Q: The target is SnoaL-like domain-containing protein, from Gammaproteobacteria. Its sequence, which may be one domain of the protein: MLSTLTHFHGAIGWKRRLLVLLAVVMAASSPLQADPAGNQAMAIQSGLDGEAARTAIAFQQALRDGNAETARRLLADDVYIYEGKGVERSADEYAHHHMPGDMAFLKSLSFTPLEHRVREAGDMAYSVAKTRLQGQYKGKDIDLISVETLVLARTGNGWKIVHIHWSHG
The starting binder is a nanobody, numbered sequentially along its chain: QVQLQESGGGLVQPGGSLRLSCAASGDVSNIFFMGWYRQSPGKQRELVATILSFGKTIHVYSVKGRFTISRENAKNAWYLQMNSLKPEDTGVYYCHAMFFTFGESWGQGTQVTVSS

Backbone model:
Amino acid sequence: MLSTLTHFHGAIGWKRRLLVLLAVVMAASSPLQADPAGNQAMAIQSGLDGEAARTAIAFQQALRDGNAETARRLLADDVYIYEGKGVERSADEYAHHHMPGDMAFLKSLSFTPLEHRVREAGDMAYSVAKTRLQGQYKGKDIDLISVETLVLARTGNGWKIVHIHWSHG
Amino acid sequence: QVQLQESGGGLVQPGGSLRLSCAASGDVSNIFFMGWYRQSPGKQRELVATILSFGKTIHVYSVKGRFTISRENAKNAWYLQMNSLKPEDTGVYYCHAMFFTFGESWGQGTQVTVSS
């Protein structure tokens, strides 16, 4: 959202700029993020018991909590992060340029998980998540579907995120 | 349905080189990443290297600096260049594709044998 607002000069509503910012949300059945009555449709949850899934969930929670140290630690140093027209090619680049804005954006929103599926294939894993984001940010109403794709790898000391693609609409 | 065909395996002396090829047929537009796995005698299949659709490569520690995964888009082909081969690299090498739709495909495997 923040990085793309400065590039748009058209009559297009700001919702397209939000599409760039917002693919950061993990679907979780956590009482802290979801309706405590647990009335989300959880039929689109699979593969969430493994260590790669726990890594994906911890990363999303770290972003929501503003925990930059934990979020940075779960990223591979050379992670690629794609969102809209932007890309970061290292965890440090993301941490210094876009992560603070992502955390500020997420802080004021509520999250309704719609889908989270993780598949491990040996030392590689693939995570997809859809989440509805709702609330207000800088005086504007937010109601978006965030889509997140992660690739995770275990090449040494535990699972790390090696690739992120975020989109929303 | 995507089908994968490996080639380039064989017998090589320690310190030698081989280049494995993986040719894909069918609709490759949904491939998210391609990788090479190997199965050594008596062991489980393990990751060797992966290349993502955006070009990022990942190599496991035991092959880093010796093996290089690459892609040739015009031929829908993926390669594993294996240099400084060791007897421990002996095994069956499999090409693997993971799709954006959570599907996967495996090749049939190609034997690599490193011995004097």
Structures and effects on binding here are all computed, the effects by scoring modelled interfaces; nothing is measured. The first trial is T50I+F99V. T50, in CDR2, swaps a small polar side chain for a greasy branched one, while F99, in CDR3, gives up its aromatic ring for a smaller greasy group. Is T50I+F99V an upgrade?

A: No, a predicted downgrade, so the working design stays as it is. The model finds no dependable way to dock the starting nanobody, with or without these mutations. There are therefore no contacts to explain the drop, and since the two changes arrive together, neither can be blamed alone.

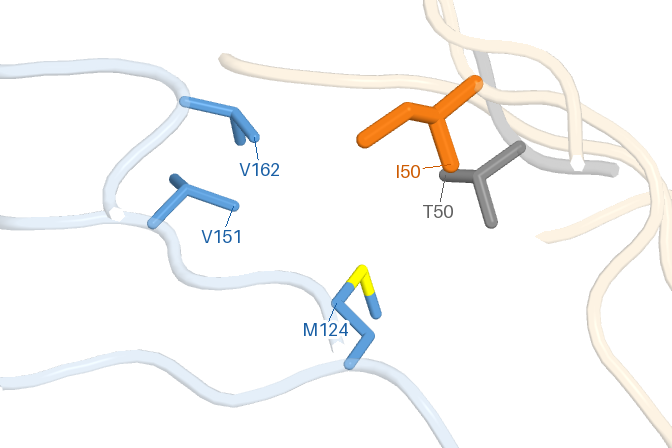
T50I, with the old side chain in gray, the new one in orange and target residues M124, V151 and V162 in blue. Throughout, dashed lines are the polar contacts of just the one model drawn; some don't hold up in repeat predictions, and the text doesn't count them.

Q: Next, L52M+K56S, both in CDR2. L52 trades one greasy side chain for a more flexible one, and K56 trades a long, positively charged chain for a short polar one. What's the verdict on L52M+K56S?

A: Unfavourable, with weaker predicted binding. The working design is unchanged. Docking is still unsettled before and after, so the contacts offer no reason, and the pair leaves open which mutation does the harm.

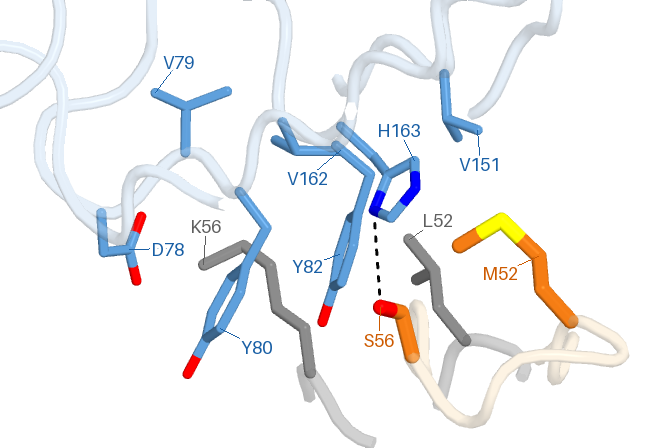
L52M and K56S in close-up, with target residues D78, Y80, V162 and H163 among those drawn.

Q: K56G comes alone, so position 56 can be judged by itself. Glycine has no side chain beyond a hydrogen. Is K56G favourable or unfavourable for binding?

A: Unfavourable, by prediction, and the working design keeps K56. With no reliable pose, the lysine's partners can't be named. A fair inference is that position 56 benefits from having a real side chain, since glycine removes whatever contact one could make and also makes the loop more flexible.

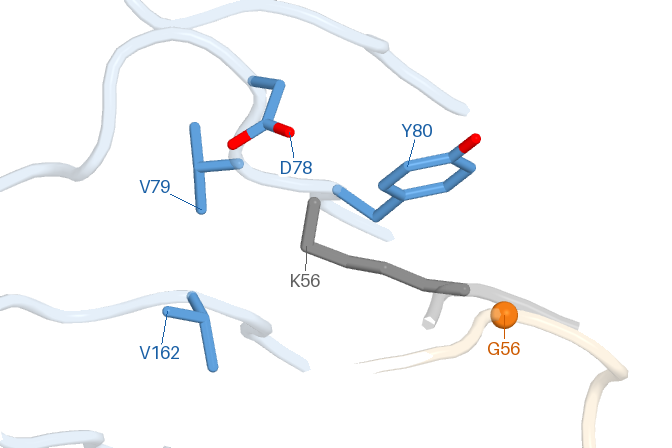
K56G in close-up, with target residues D78, V79, Y80 and V162.

Q: M98D is another single mutation, this time in CDR3. It replaces a long, greasy side chain with a shorter, negatively charged one. Does M98D improve binding, or is it a liability?

A: It's a liability in the predictions, and M98 stays. The model still can't settle on a binding pose, so no lost contact can be pointed to. The likely reason is polarity: aspartate is costly to bury, whereas methionine is comfortable against a greasy surface.

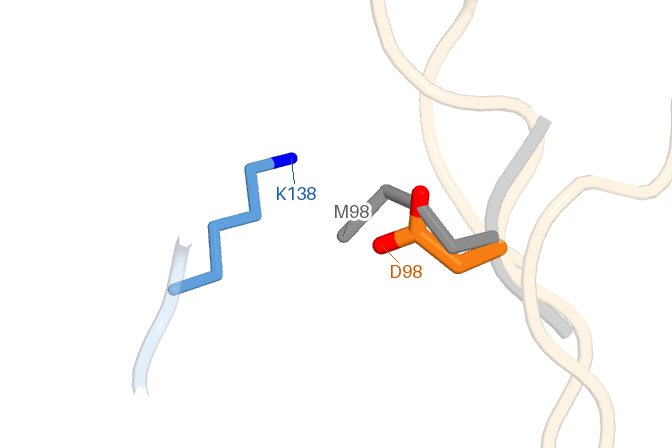
M98D near target residue K138, with the old binder laid onto the new pose.

Q: I58L+F102N touches two loops. I58, in CDR2, changes to a greasy residue of the same size but different shape. F102, in CDR3, loses an aromatic ring and gains a polar amide. Is I58L+F102N an upgrade?

A: No, more of a sidegrade: predicted binding is about the same, and the working design carries on without either mutation. That says little about F102 itself. Neither version docks dependably, so a side chain's true role could easily go unseen, and a gain at one position could mask a loss at the other.

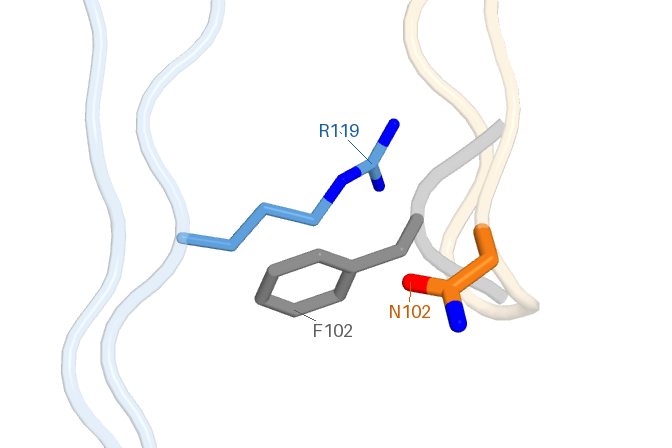
F102N near target residue R119, with the old binder laid onto the new pose.

Q: F32L is a single mutation in CDR1. It keeps the position greasy but swaps a flat aromatic ring for a smaller, branched side chain. What's the verdict on F32L?

A: Favourable: predicted binding improves by a wide margin, and F32L joins the working design. The model now has a pose it can commit to, with L32 nestling against the target's Y126 and V151. F32 had no dependable contacts to compare. Because the mutation is alone, the gain belongs to it, perhaps because the smaller side chain fits where the bulky ring doesn't.

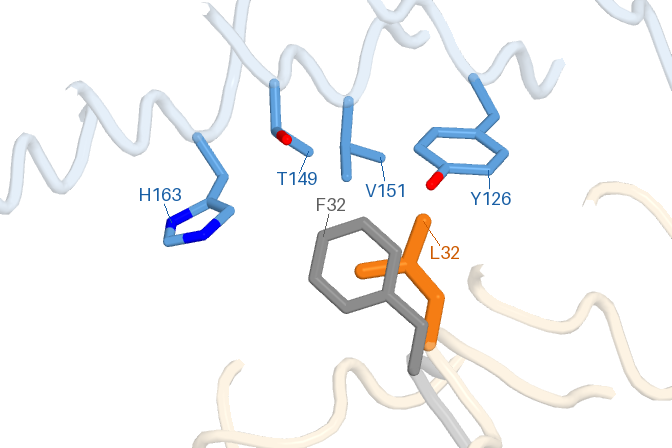
F32L in close-up, with target residues Y126, T149, V151 and H163.

Q: On that design comes L32V+F100L. V32 would be a little shorter than L32, and in CDR3, L100 would replace an aromatic ring with a smaller greasy chain. Is L32V+F100L favourable or unfavourable for binding?

A: Favourable, by prediction, and both mutations are carried forward. V32 keeps its hold on the target's Y126 but gives up V151. At position 100 the backbone hydrogen bond to Y126 survives, as it can when only the side chain changes. Elsewhere, the binder's F33 gains contact with A125, while K56 loses a hydrogen bond to the backbone of D78. Slimmer side chains may let the loops settle better, but the pair doesn't show which one matters.

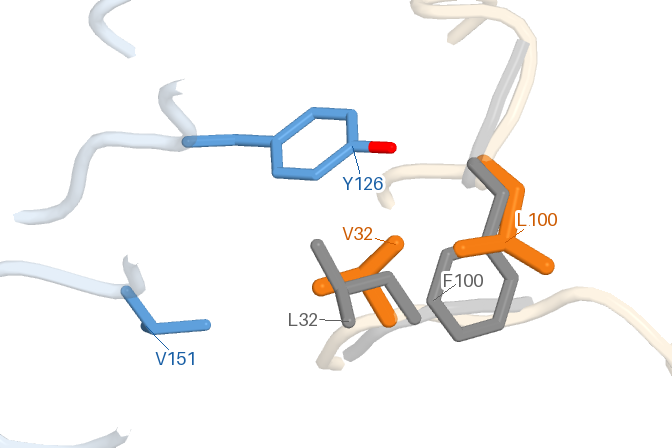
L32V and F100L in close-up, with target residues Y126 and V151.

Q: F33V+F99Y pairs CDR1 with CDR3. F33 shrinks from an aromatic ring to a small greasy group, and F99 keeps its ring but gains a hydroxyl. Does F33V+F99Y improve binding, or is it a liability?

A: It's a liability, and a large one in the predictions. The working design keeps both phenylalanines. F33 lies against the target's M124, A125 and V151, whereas F99 only grazes Y126. With the mutations, the model loses its confident pose altogether. Valine probably covers too little of that greasy patch, though F99Y may share the blame.

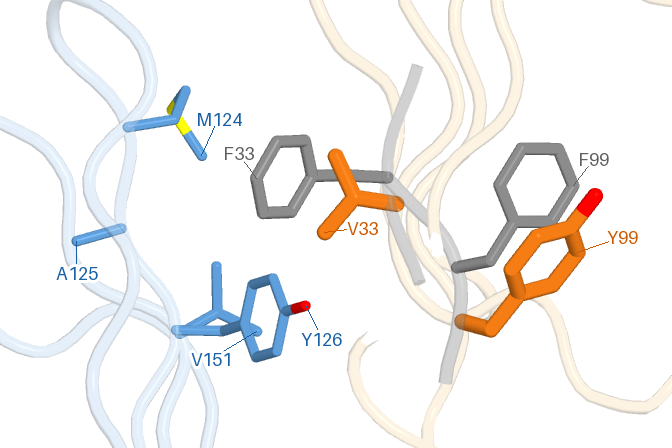
F33V and F99Y in close-up, with target residues M124, A125, Y126 and V151.

Q: F33V returns with a different partner, T50S in CDR2, which trims a single methyl group from the threonine. Is F33V+T50S an upgrade?

A: No, a steep downgrade by prediction, and the working design is unchanged. F33 again loses its contacts with M124, A125 and V151, T50 loses its contact with M124, and the pose dissolves. F33V has now fallen badly with two different partners, which makes it the likelier culprit, though it's never tried alone.

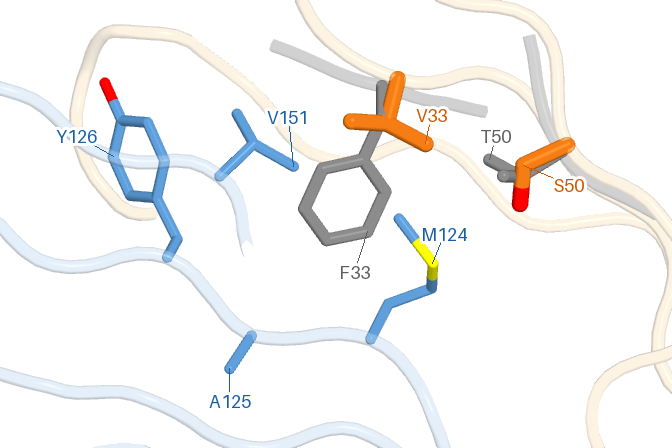
F33V and T50S in close-up, with target residues M124, A125, Y126 and V151.

Q: V28I+K56H comes next. V28, in CDR1, grows by one carbon. K56, in CDR2, gives up a flexible, fully charged chain for an aromatic ring that is often neutral. What's the verdict on V28I+K56H?

A: Favourable: predicted binding improves, and both mutations join the working design. K56 has a salt bridge with the target's D78 and also rests on D78 and Y80. H56 drops the salt bridge but keeps the rest. The improvement therefore comes despite a lost charge pair, perhaps because histidine's flat ring suits Y80. Position 28 has no lasting target contact either way, so its share is unclear.

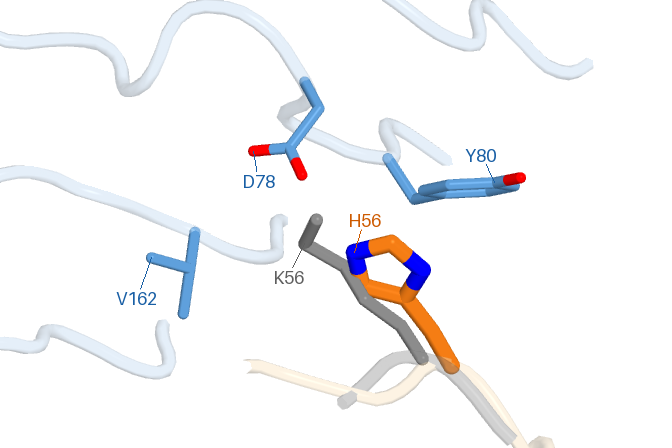
K56H in close-up, with target residues D78, Y80 and V162.

Q: M34L+F54N combines a swap between greasy side chains in CDR1 with a sharper change in CDR2, where an aromatic ring becomes a small polar amide. Is M34L+F54N favourable or unfavourable for binding?

A: Unfavourable, and heavily so in the predictions. The working design keeps M34 and F54. F54 sits among the target's Y80, Y82 and H163, three ring-bearing side chains. N54 manages only a hydrogen bond to Y82, which likely can't repay the lost aromatic packing. Position 34 has no steady target contact before or after, so the contacts point to F54N without proving it.

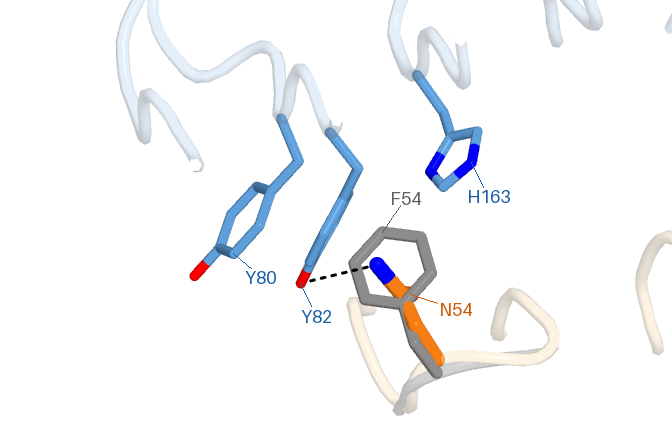
F54N in close-up, with target residues Y80, Y82 and H163.

Q: L52Y+E104R makes two bold changes. L52, in CDR2, becomes a larger aromatic with a hydroxyl, and E104, in CDR3, flips from negative to positive. Does L52Y+E104R improve binding, or is it a liability?

A: It's a liability by a wide margin, the predictions say, and neither mutation is kept. E104 forms a salt bridge with the target's R119, and an arginine there would set like charges against each other. L52 only lightly touches M124, V151, V162 and H163, so a bulkier tyrosine may crowd them. The confident pose disappears, and the pair can't divide the damage.

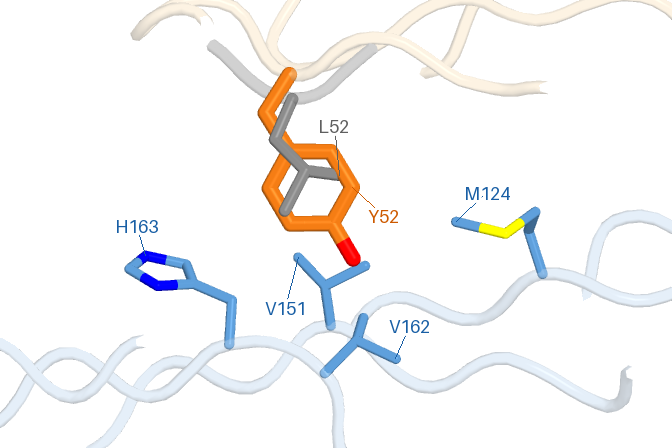
L52Y near target residues M124, V151, V162 and H163, with the variant laid onto the earlier design's pose.

Q: M34L is back, now with T101S in CDR3, which removes a methyl group but keeps the hydroxyl. Is M34L+T101S an upgrade?

A: Yes, a predicted upgrade, and both mutations are carried forward. The contacts hardly explain it. Position 34 still has no steady target contact, and S101 gains only a faint touch on R117, where T101 had nothing lasting. The result does show that M34L can sit in an improved design, which strengthens the case against F54N in the earlier pairing.

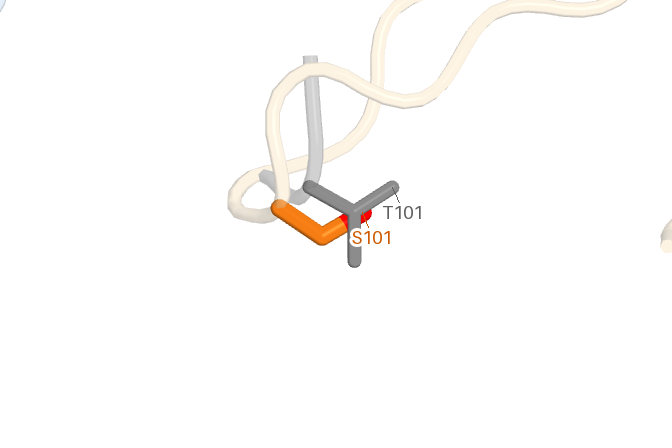
T101S in close-up, with no target residue near enough to be drawn.

Q: I58S+L100Y moves in two directions. I58, in CDR2, becomes small and polar, while L100, in CDR3, becomes a large aromatic. What's the verdict on I58S+L100Y?

A: Unfavourable, with weaker predicted binding, so I58 and L100 stay. I58 rests against the target's V162, and S58 loses that contact. Y100 keeps the backbone hydrogen bond to Y126 and even adds side-chain packing on it. The net loss suggests that the new aromatic contact doesn't make up for the missing greasy one, though the two effects aren't separated.

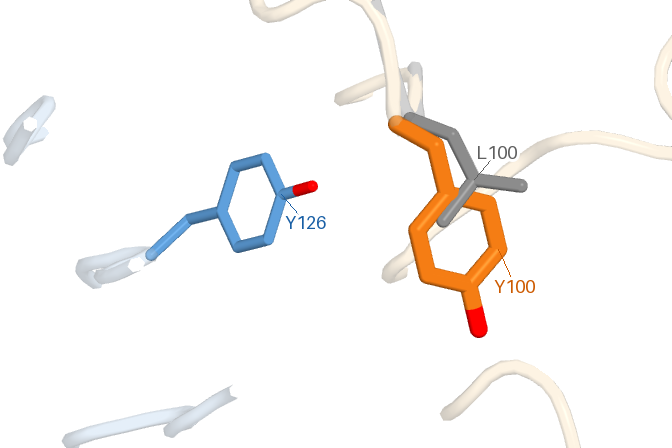
L100Y in close-up, with target residue Y126.

Q: L100W+S101N stays within CDR3. L100 becomes the largest aromatic side chain, and S101 becomes a bulkier polar amide. Is L100W+S101N favourable or unfavourable for binding?

A: Unfavourable, by prediction, and the working design keeps L100 and S101. W100 holds the backbone hydrogen bond to Y126 and adds packing on Y126 and T149. But N101 loses the faint touch on R117, and neighbouring F102 loses its contact with V118. Bulk at these positions may disturb the rest of the loop, so extra contact at one residue isn't a gain overall.

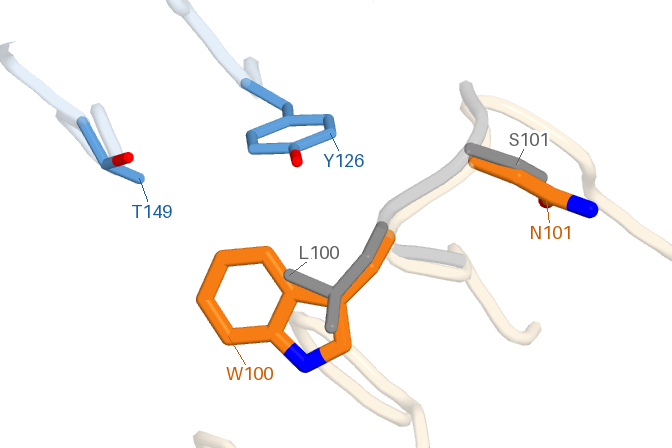
L100W and S101N in close-up, with target residues Y126 and T149.

Q: V32A+T50D shortens a greasy side chain in CDR1 and puts a negative charge in CDR2 in place of a neutral hydroxyl. Does V32A+T50D improve binding, or is it a liability?

A: It's a severe liability in the predictions, and the working design keeps V32 and T50. V32 packs against the target's Y126 and T50 against M124; with the mutations, no trustworthy pose remains. Alanine offers less greasy surface, and a charge is a poor match for methionine. Either could be responsible.

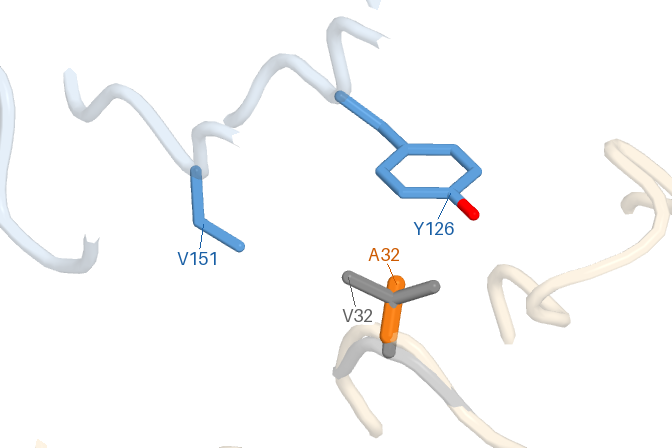
V32A in close-up, with target residues Y126 and V151.

Q: Which design comes out best overall, and what separates it from the start?

A: The best is the design with V28I, F32V, M34L, K56H, F100L and T101S. It is predicted to bind far better than the start, and its modelled interface is confident. Its sequence: QVQLQESGGGLVQPGGSLRLSCAASGDISNIVFLGWYRQSPGKQRELVATILSFGHTIHVYSVKGRFTISRENAKNAWYLQMNSLKPEDTGVYYCHAMFLSFGESWGQGTQVTVSS

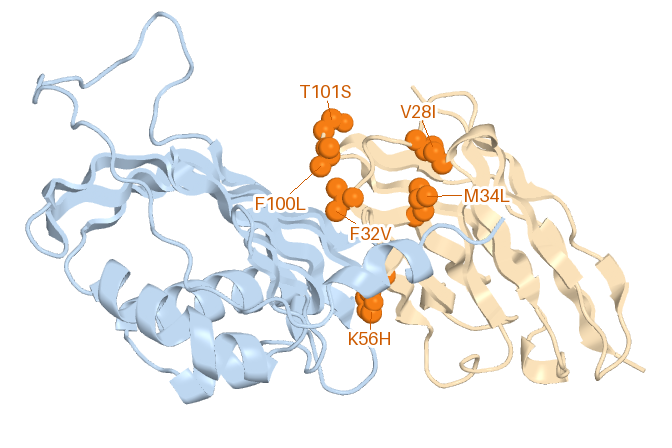
The whole final complex, with the target in pale blue, the binder in pale orange and the side chains that differ from the start as orange spheres.

Q: So what does this target want from a binder?

A: The predictions favour a mostly greasy, well-fitted surface with a few polar anchors. In CDR1, position 32 wants a compact greasy side chain against Y126: leucine far outdoes phenylalanine, valine sits in a better design still, and alanine appears only in a failing pair. Position 33 wants its phenylalanine over M124, A125 and V151.

In CDR2, F54 suits the ring-rich patch of Y80, Y82 and H163, and a small polar replacement looks poor. Position 56 favours histidine over glycine or serine, though histidine arrives with V28I. I58 offers greasy contact to V162. T50 is best left alone, since isoleucine, serine and aspartate all appear in losing pairs.

In CDR3, M98 packs on R119 and Y126, and aspartate there is unfavourable even alone. Position 100 bonds to Y126 through its backbone, and leucine looks preferable to larger aromatics, although every comparison is paired. F102 spans R117, V118, R119, Y126 and V128; its one neutral replacement test predates any reliable pose, so keeping it is the safer reading. E104 should stay negative to pair with R119.

The framework helps too, with Y37 on A121 and L47 on D123 and M124. What to avoid is charge or lost bulk in the greasy centre, a positive charge facing R119, and the assumption that more contact at one residue means better predicted binding.